Biochemist: An aspartate on the target's first helix faces two positively charged side chains of our nanobody. The target is a pyridoxamine 5'-phosphate oxidase N-terminal domain-containing protein from Actinomycetes.

Its sequence is: MAHSDEFLAFWGERHLCTLTTLRPDGTPHVVPVGVTYDPETATARVITHGASRKARNLRDGGVAVVCQVDGARWSTLEGVAAVRGDATAVADAERRYALRYREPRPNPERVVIEIQVTRFLGTLR

The starting nanobody is: QLQLVESGGGLVQAGGSMRLSCAASRNTFNLRVGWHRQAPGKQRELVAKIILNSPTYADSVKGRFTISRDNTKNTVYLQMNSLKVEDTAVYYCAAKDIRIAQDYWGQGTQVTVSS

Structure prediction before any mutation:
Amino acid sequence: MAHSDEFLAFWGERHLCTLTTLRPDGTPHVVPVGVTYDPETATARVITHGASRKARNLRDGGVAVVCQVDGARWSTLEGVAAVRGDATAVADAERRYALRYREPRPNPERVVIEIQVTRFLGTLR
Amino acid sequence: QLQLVESGGGLVQAGGSMRLSCAASRNTFNLRVGWHRQAPGKQRELVAKIILNSPTYADSVKGRFTISRDNTKNTVYLQMNSLKVEDTAVYYCAAKDIRIAQDYWGQGTQVTVSS
Repeated sequence: MAHSDEFLAFWGERHLCTLTTLRPDGTPHVVPVGVTYDPETATARVITHGASRKARNLRDGGVAVVCQVDGARWSTLEGVAAVRGDATAVADAERRYALRYREPRPNPERVVIEIQVTRFLGTLR
Repeated sequence: QLQLVESGGGLVQAGGSMRLSCAASRNTFNLRVGWHRQAPGKQRELVAKIILNSPTYADSVKGRFTISRDNTKNTVYLQMNSLKVEDTAVYYCAAKDIRIAQDYWGQGTQVTVSS
């Protein structure tokens, strides 16, 4: 997948994103999150508490969408997500988060939502 | 302000290997960082670049050169293998903040490949 330099730079800049998931009744749940994107594997990652609504909505897998906006620039990543709680996946996601944002607060209940991105929308590709 | 300092250049025989380093004065995670080279009598050309861990290479170096970064050291590397006399040039580290179109350049390091 070839991304423009502008797209890659945007996903490296410090911006909060929205994460959209579906509740069990099919209604949307939308909250602000930090996101890291790995273009080599087309994987977007969200770290969060394992008991959170966003994590529970994806407990058995499902669709997930992240979007970031900065004025006229915007980018949406759509995909299929799974939740991982194993120490290796969580530690990797925390390291990636720290590079883009800051060192995350310690949280023994942390999980990572891993989104395999299948679709890209926005003014940056 | 961002400063870039190249190191690792020198003389090497054809077929040999050499690693260039570009030390940055601050984190370059969200910048495009790359290597350009200028051979005598030629225009400066892009050799390799990396942004968000996504590398891109000029056709003339694909399979022989590898760009990488160590974000804990604010350093970008160019590993050059199977060197050819044609690779002789001054190699420059460059960084670009794409959002504001700001360029930063190092001073250059000479690489000389002898036959």

Structural biologist: Every structure and outcome here is computed, and none is measured. Numbering runs sequentially along each chain, without an antibody scheme. Each candidate is made from, and compared with, the parent, meaning the best design so far.

Biochemist: Binder N30, in CDR1, rests against target G12. Is the N30G candidate predicted to be a stronger binder?

Structural biologist: No, it's predicted to be weaker, and it has no reliable pose. Glycine probably gives up that contact and loosens the loop.

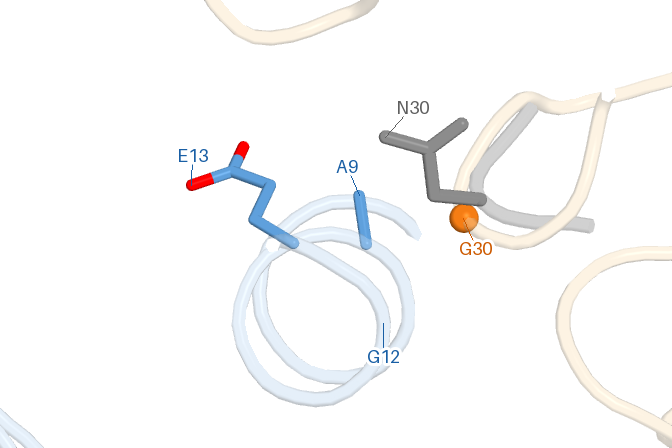
N30G is shown with the old side chain in gray, the new residue in orange and target A9, G12 and E13 in blue. Dashes in these pictures mark polar contacts in a single prediction; the text goes by what most predictions agree on, which may be fewer bonds.

Biochemist: Binder I51, in CDR2, lies against D5, L8 and A9 on the target helix. Tell me whether I51L affects binding.

Structural biologist: It seems to: predicted binding weakens sharply, and the pose becomes uncertain. Leucine is the same size but branches farther from the backbone, so shape may matter here.

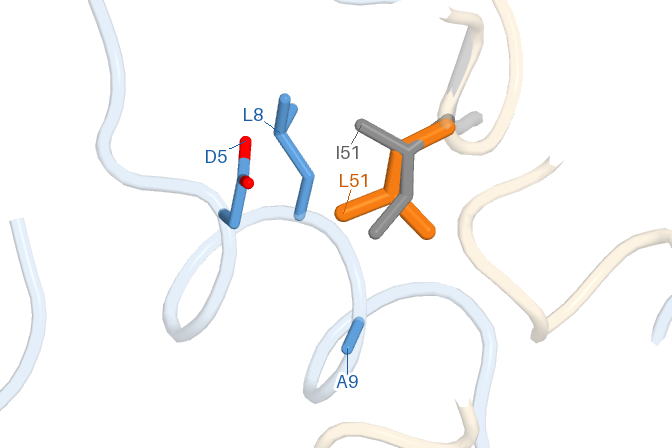
I51L is laid onto the parent's pose beside target D5, L8 and A9.

Biochemist: I need a binder at least as good as the parent. Does F29G, removing the CDR1 ring that meets target G12, L99 and R100, clear that bar?

Structural biologist: No, it's predicted to fall far short, with no dependable placement. The ring probably bridges two target helices, which glycine cannot do.

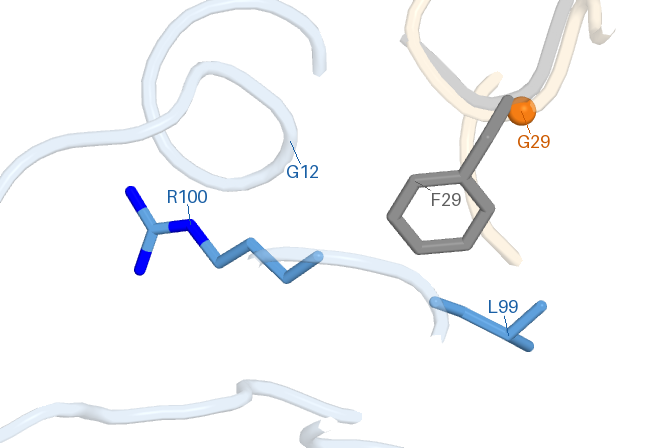
F29G is overlaid on the parent's pose with target G12, L99 and R100.

Biochemist: Binder S54, in CDR2, only grazes target L8 and P39. Is S54M expected to bind more strongly?

Structural biologist: No, it's expected to be much weaker, and its contacts are unresolved. A nonpolar side chain may be a poor match for the acidic target loop around P39.

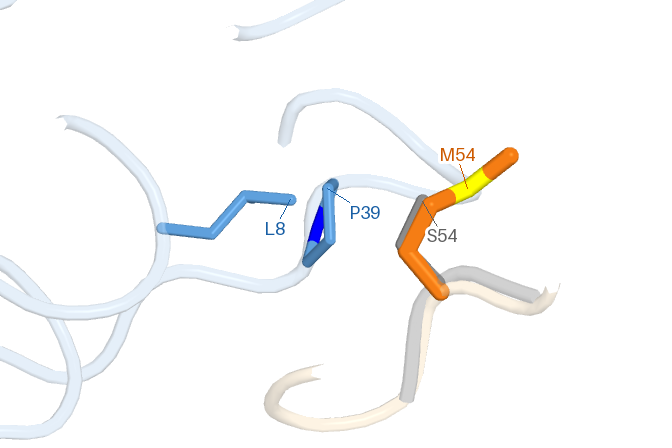
S54M is placed on the parent's pose next to target L8 and P39.

Biochemist: Its neighbor, binder N53, just brushes target E40. Does N53T affect binding?

Structural biologist: It seems to: modelled binding drops steeply, and no clear pose emerges. So faint a contact doesn't explain that, though threonine's branching might disturb the CDR2 turn.

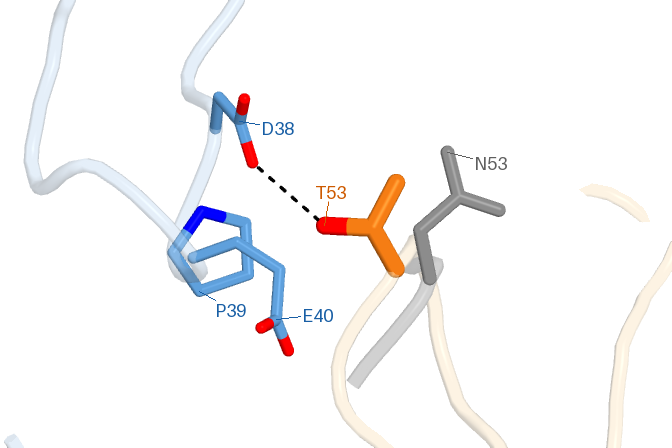
N53T appears with target D38, P39 and E40.

Biochemist: Binder I98, in CDR3, covers target D5, E6 and A9. Does I98F at least match the parent?

Structural biologist: Yes, and it's predicted to surpass it, so I98F is carried forward. Phenylalanine meets the same residues, perhaps covering the helix more fully around the small alanine. Binder R99 also no longer sits close to target R73, which may ease repulsion between their positive charges.

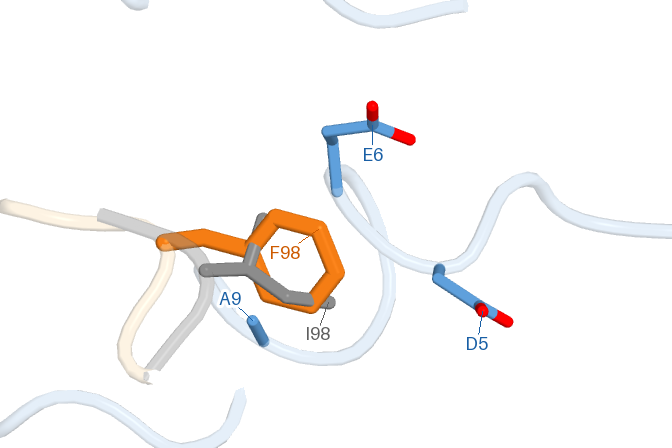
I98F is shown against target D5, E6 and A9.

Biochemist: F29Q with F98M replaces both the binder ring on target G12, L99 and R100 and the one on D5, E6 and A9. Is this a stronger binder in the predictions?

Structural biologist: No, it's predicted to be far weaker, without a trustworthy pose. Flexible chains may substitute poorly for flat rings, but I can't divide the loss between the changes.

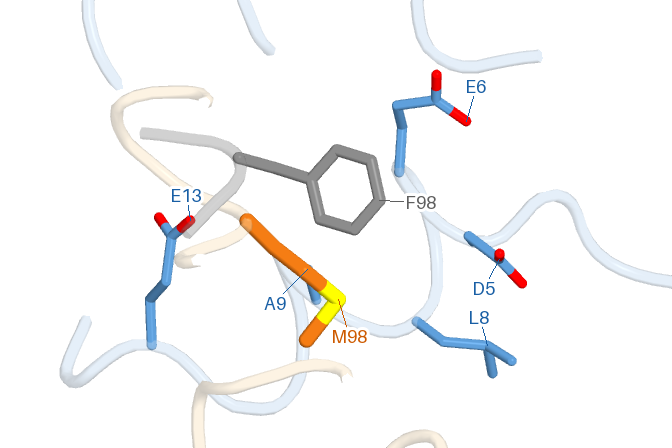
F98M is laid onto the parent's pose near target D5, E6, L8, A9 and E13.

Biochemist: In this parent, binder S54 lightly touches target L8, P39 and E40. Tell me whether S54Y alters binding.

Structural biologist: It seems to: computed binding weakens greatly. Tyrosine hydrogen-bonds to target D38 and leans on P39 and E40, while binder R32 and L52 gain packing against target D5 and G12, respectively. However, binder F29 loses target G12 and R100, and binder N30 also loses G12. The new contacts apparently come at too high a cost to CDR1.

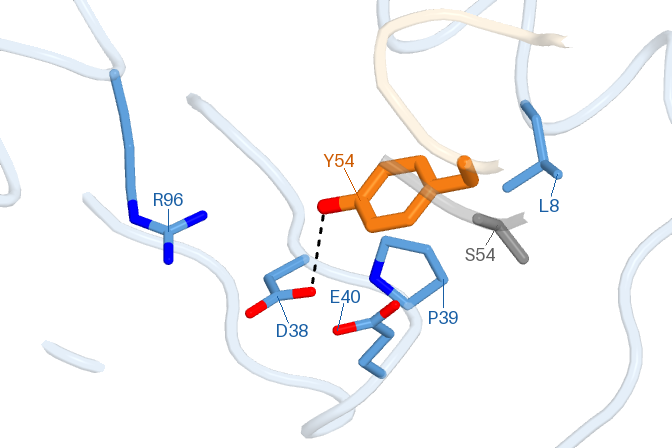
S54Y appears among target L8, D38, P39, E40 and R96.

Biochemist: Binder L52 nestles against target L8, W11 and P39, while binder N53 skims target E40 and R96. Does L52V with N53H hold level with the parent?

Structural biologist: No, the prediction puts it far below, with its placement in doubt. Valine may be too short for that hydrophobic patch, or histidine may upset the turn; the pair doesn't separate these possibilities.

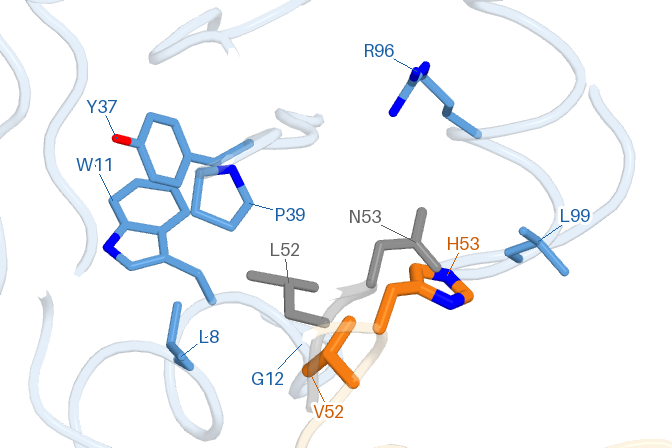
L52V and N53H are shown with target residues including L8, W11, P39 and R96.

Biochemist: L52Y alone puts a ring where that leucine meets target L8, W11 and P39. Is it predicted to bind more tightly?

Structural biologist: No, its predicted binding is much weaker, and it finds no convincing pose. Tyrosine is plausibly too large, or too polar at its tip, for this patch.

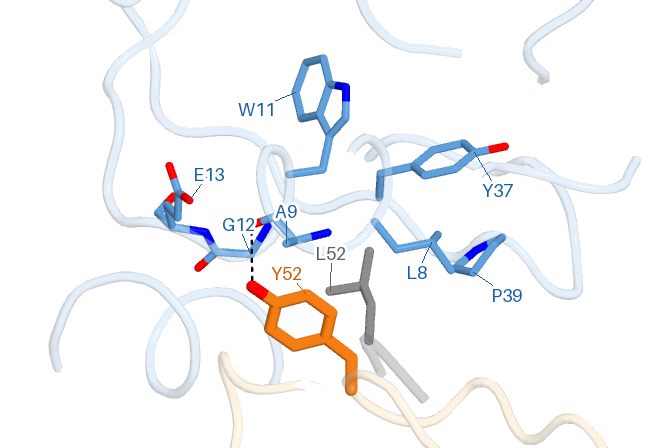
L52Y is drawn with target residues including L8, W11, Y37 and P39.

Biochemist: Binder N30 now contacts both G12 and E13 of the target. Does N30Y make a difference?

Structural biologist: It seems to: expected binding falls sharply, and the new contacts can't be assigned. There may be little room for a ring where this position approaches the helix.

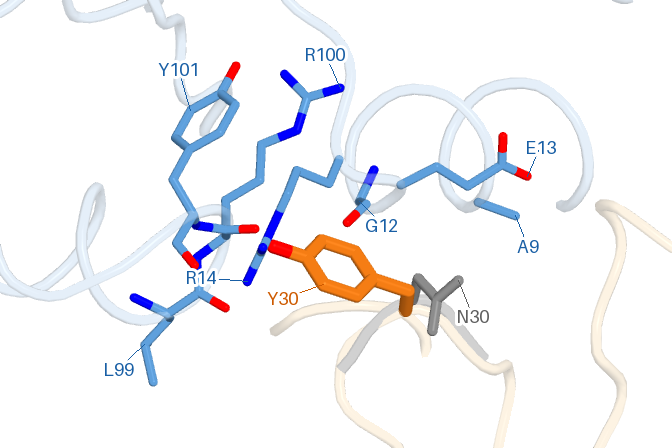
N30Y is overlaid on the parent's pose near target residues including G12, E13, L99 and R100.

Biochemist: Binder R32, in CDR1, forms a salt bridge with target D5. Is R32I at least as good as the parent?

Structural biologist: No, it's predicted to be far worse, with no settled pose. Isoleucine cannot make that bridge, and an aspartate partly covered by binder I51 and F98 probably needs its charge well compensated.

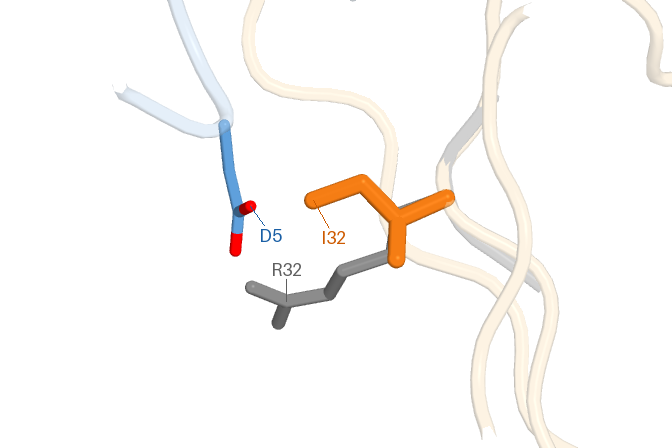
R32I is shown beside target D5.

Biochemist: Binder R99, in CDR3, lies against target E13. Is R99K, which keeps the charge, modelled as a stronger binder?

Structural biologist: No, it's modelled as weaker. Lysine still meets E13, and binder R32 adds packing against target D5, so the contacts don't explain the loss. Arginine's broader, flatter tip may fit better.

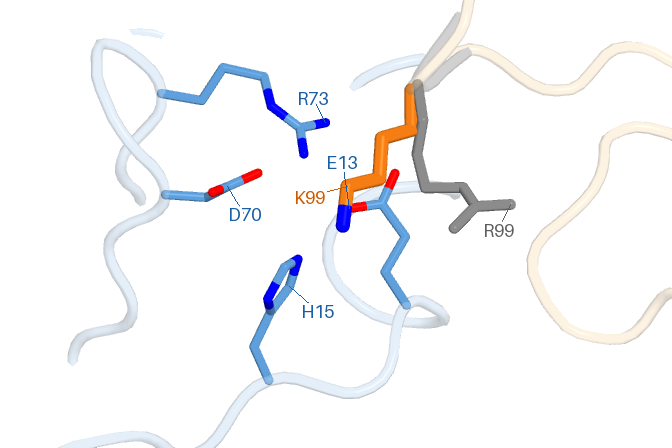
R99K appears with target E13, H15, D70 and R73.

Biochemist: Binder S54 grazes target L8, P39 and E40, and binder P55 hardly reaches E40. Tell me whether S54R with P55M affects binding.

Structural biologist: It seems to: predicted binding improves greatly, and both changes join the parent. Binder R54 hydrogen-bonds to the backbone of target M1 and P39, lies along L8 and P39, and forms a salt bridge with E40. Binder R32 gains packing against target D5, while binder M55 has no lasting target contact.

Arginine's long stem and charged tip appear to suit a nonpolar patch with an acidic edge. Still, replacing proline could help the loop adjust, so neither change gets sole credit.

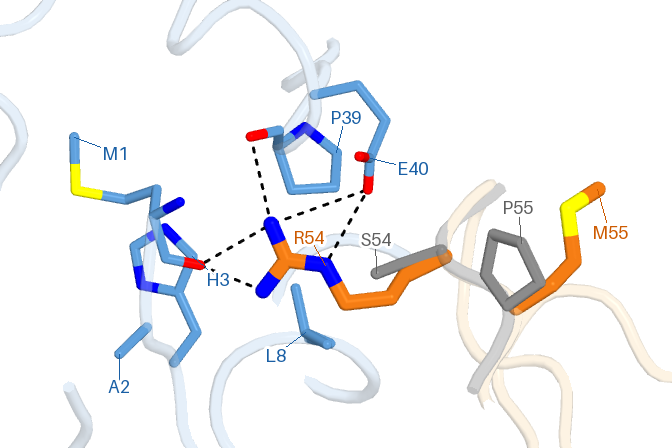
S54R and P55M are shown with target M1, A2, H3, L8, P39 and E40.

Biochemist: Binder R99 still rests on target E13, and R99D reverses its charge. Does that candidate meet the new parent's standard?

Structural biologist: No, it's computed to fall far short. The nanobody takes a different pose, with D99 just brushing target V80 and R119. Repulsion from target E13 may disfavor the original arrangement.

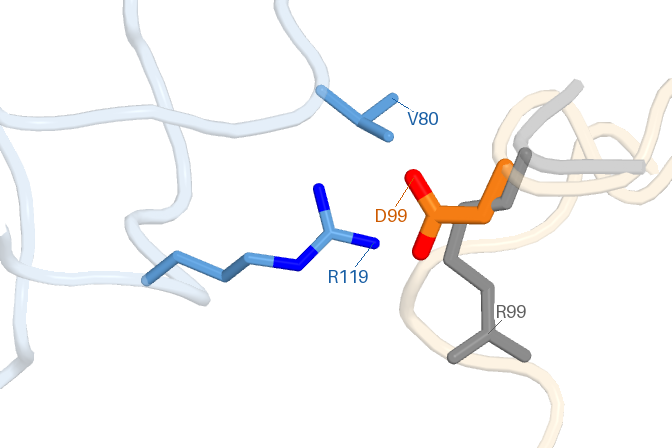
R99D is shown near target V80 and R119, with the parent laid onto the new pose.

Biochemist: Binder I51 meets target D5, L8 and A9, and binder F98 meets D5, E6 and A9. Is I51L with F98M expected to be stronger?

Structural biologist: No, it's expected to be far weaker. Both positions keep their partners, but packing is lost between binder N30 and target E13, and between binder R32 and target D5. The fit along the helix may shift. I51L was costly alone in an earlier parent, while the share due to F98M is unknown.

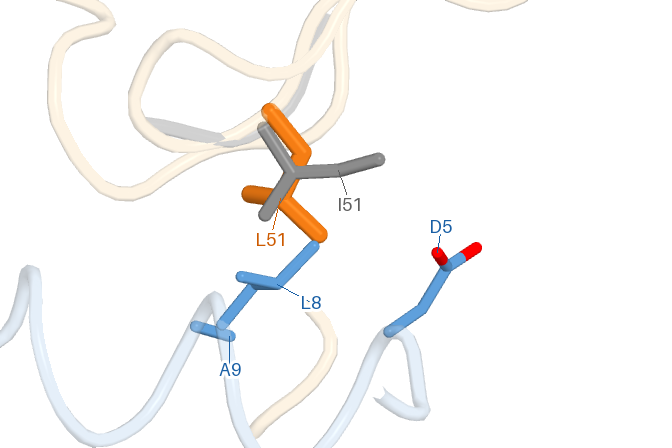
I51L is drawn against target D5, L8 and A9.

Biochemist: Binder R54 engages target M1, L8, P39 and E40, and binder R99 touches target E13. Does R54N with R99G change binding?

Structural biologist: It seems to: predicted binding weakens severely, leaving no credible pose. Removing two long, positive side chains from an acidic surface is a likely cause, though their effects aren't separated.

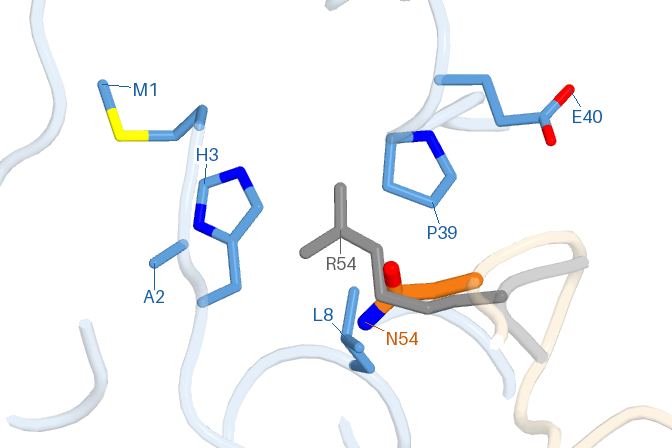
R54N appears with target M1, A2, H3, L8, P39 and E40.

Biochemist: Which design comes out best overall?

Structural biologist: The one carrying I98F, S54R and P55M. It has a confidently modelled interface and is predicted to bind far better than the start.

Its sequence is: QLQLVESGGGLVQAGGSMRLSCAASRNTFNLRVGWHRQAPGKQRELVAKIILNRMTYADSVKGRFTISRDNTKNTVYLQMNSLKVEDTAVYYCAAKDFRIAQDYWGQGTQVTVSS

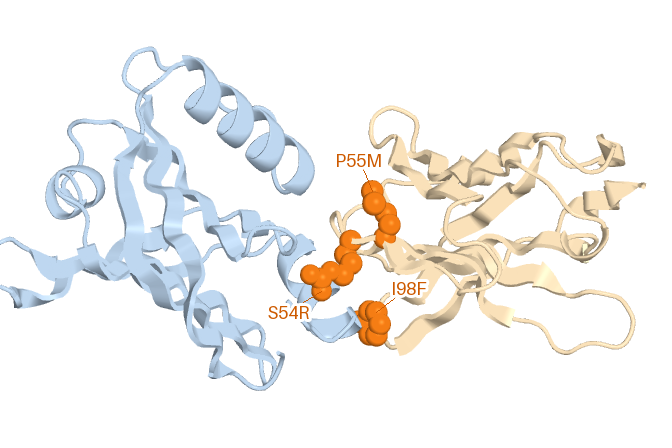
The whole final complex shows the target in pale blue and the binder in pale orange, with the I98F, S54R and P55M side chains as orange spheres.

Biochemist: So what does this target want from a binder?

Structural biologist: The predictions favor closely fitted hydrophobic side chains along the target's first helix. On the binder, that means isoleucine at 51 and phenylalanine at 98 around target A9, leucine at 52 against target L8 and W11, and phenylalanine at 29 reaching from target G12 to L99 and R100.

They also favor positive charge facing the target's acids: binder R32 at D5, R99 at E13, and R54, tested together with M55, at E40. Binder K49 also pairs with target D5, and framework N71 touches target L99, but neither is varied. Asparagine remains preferred at binder positions 30 and 53.

The predictions argue against removing those arginines, putting glycine at binder 29 or 30, placing tyrosine at 30, 52 or 54, or using methionine at 54. Even conservative changes such as I51L and R99K are disfavored, and a new contact seems worth having only if the rest of the interface stays seated.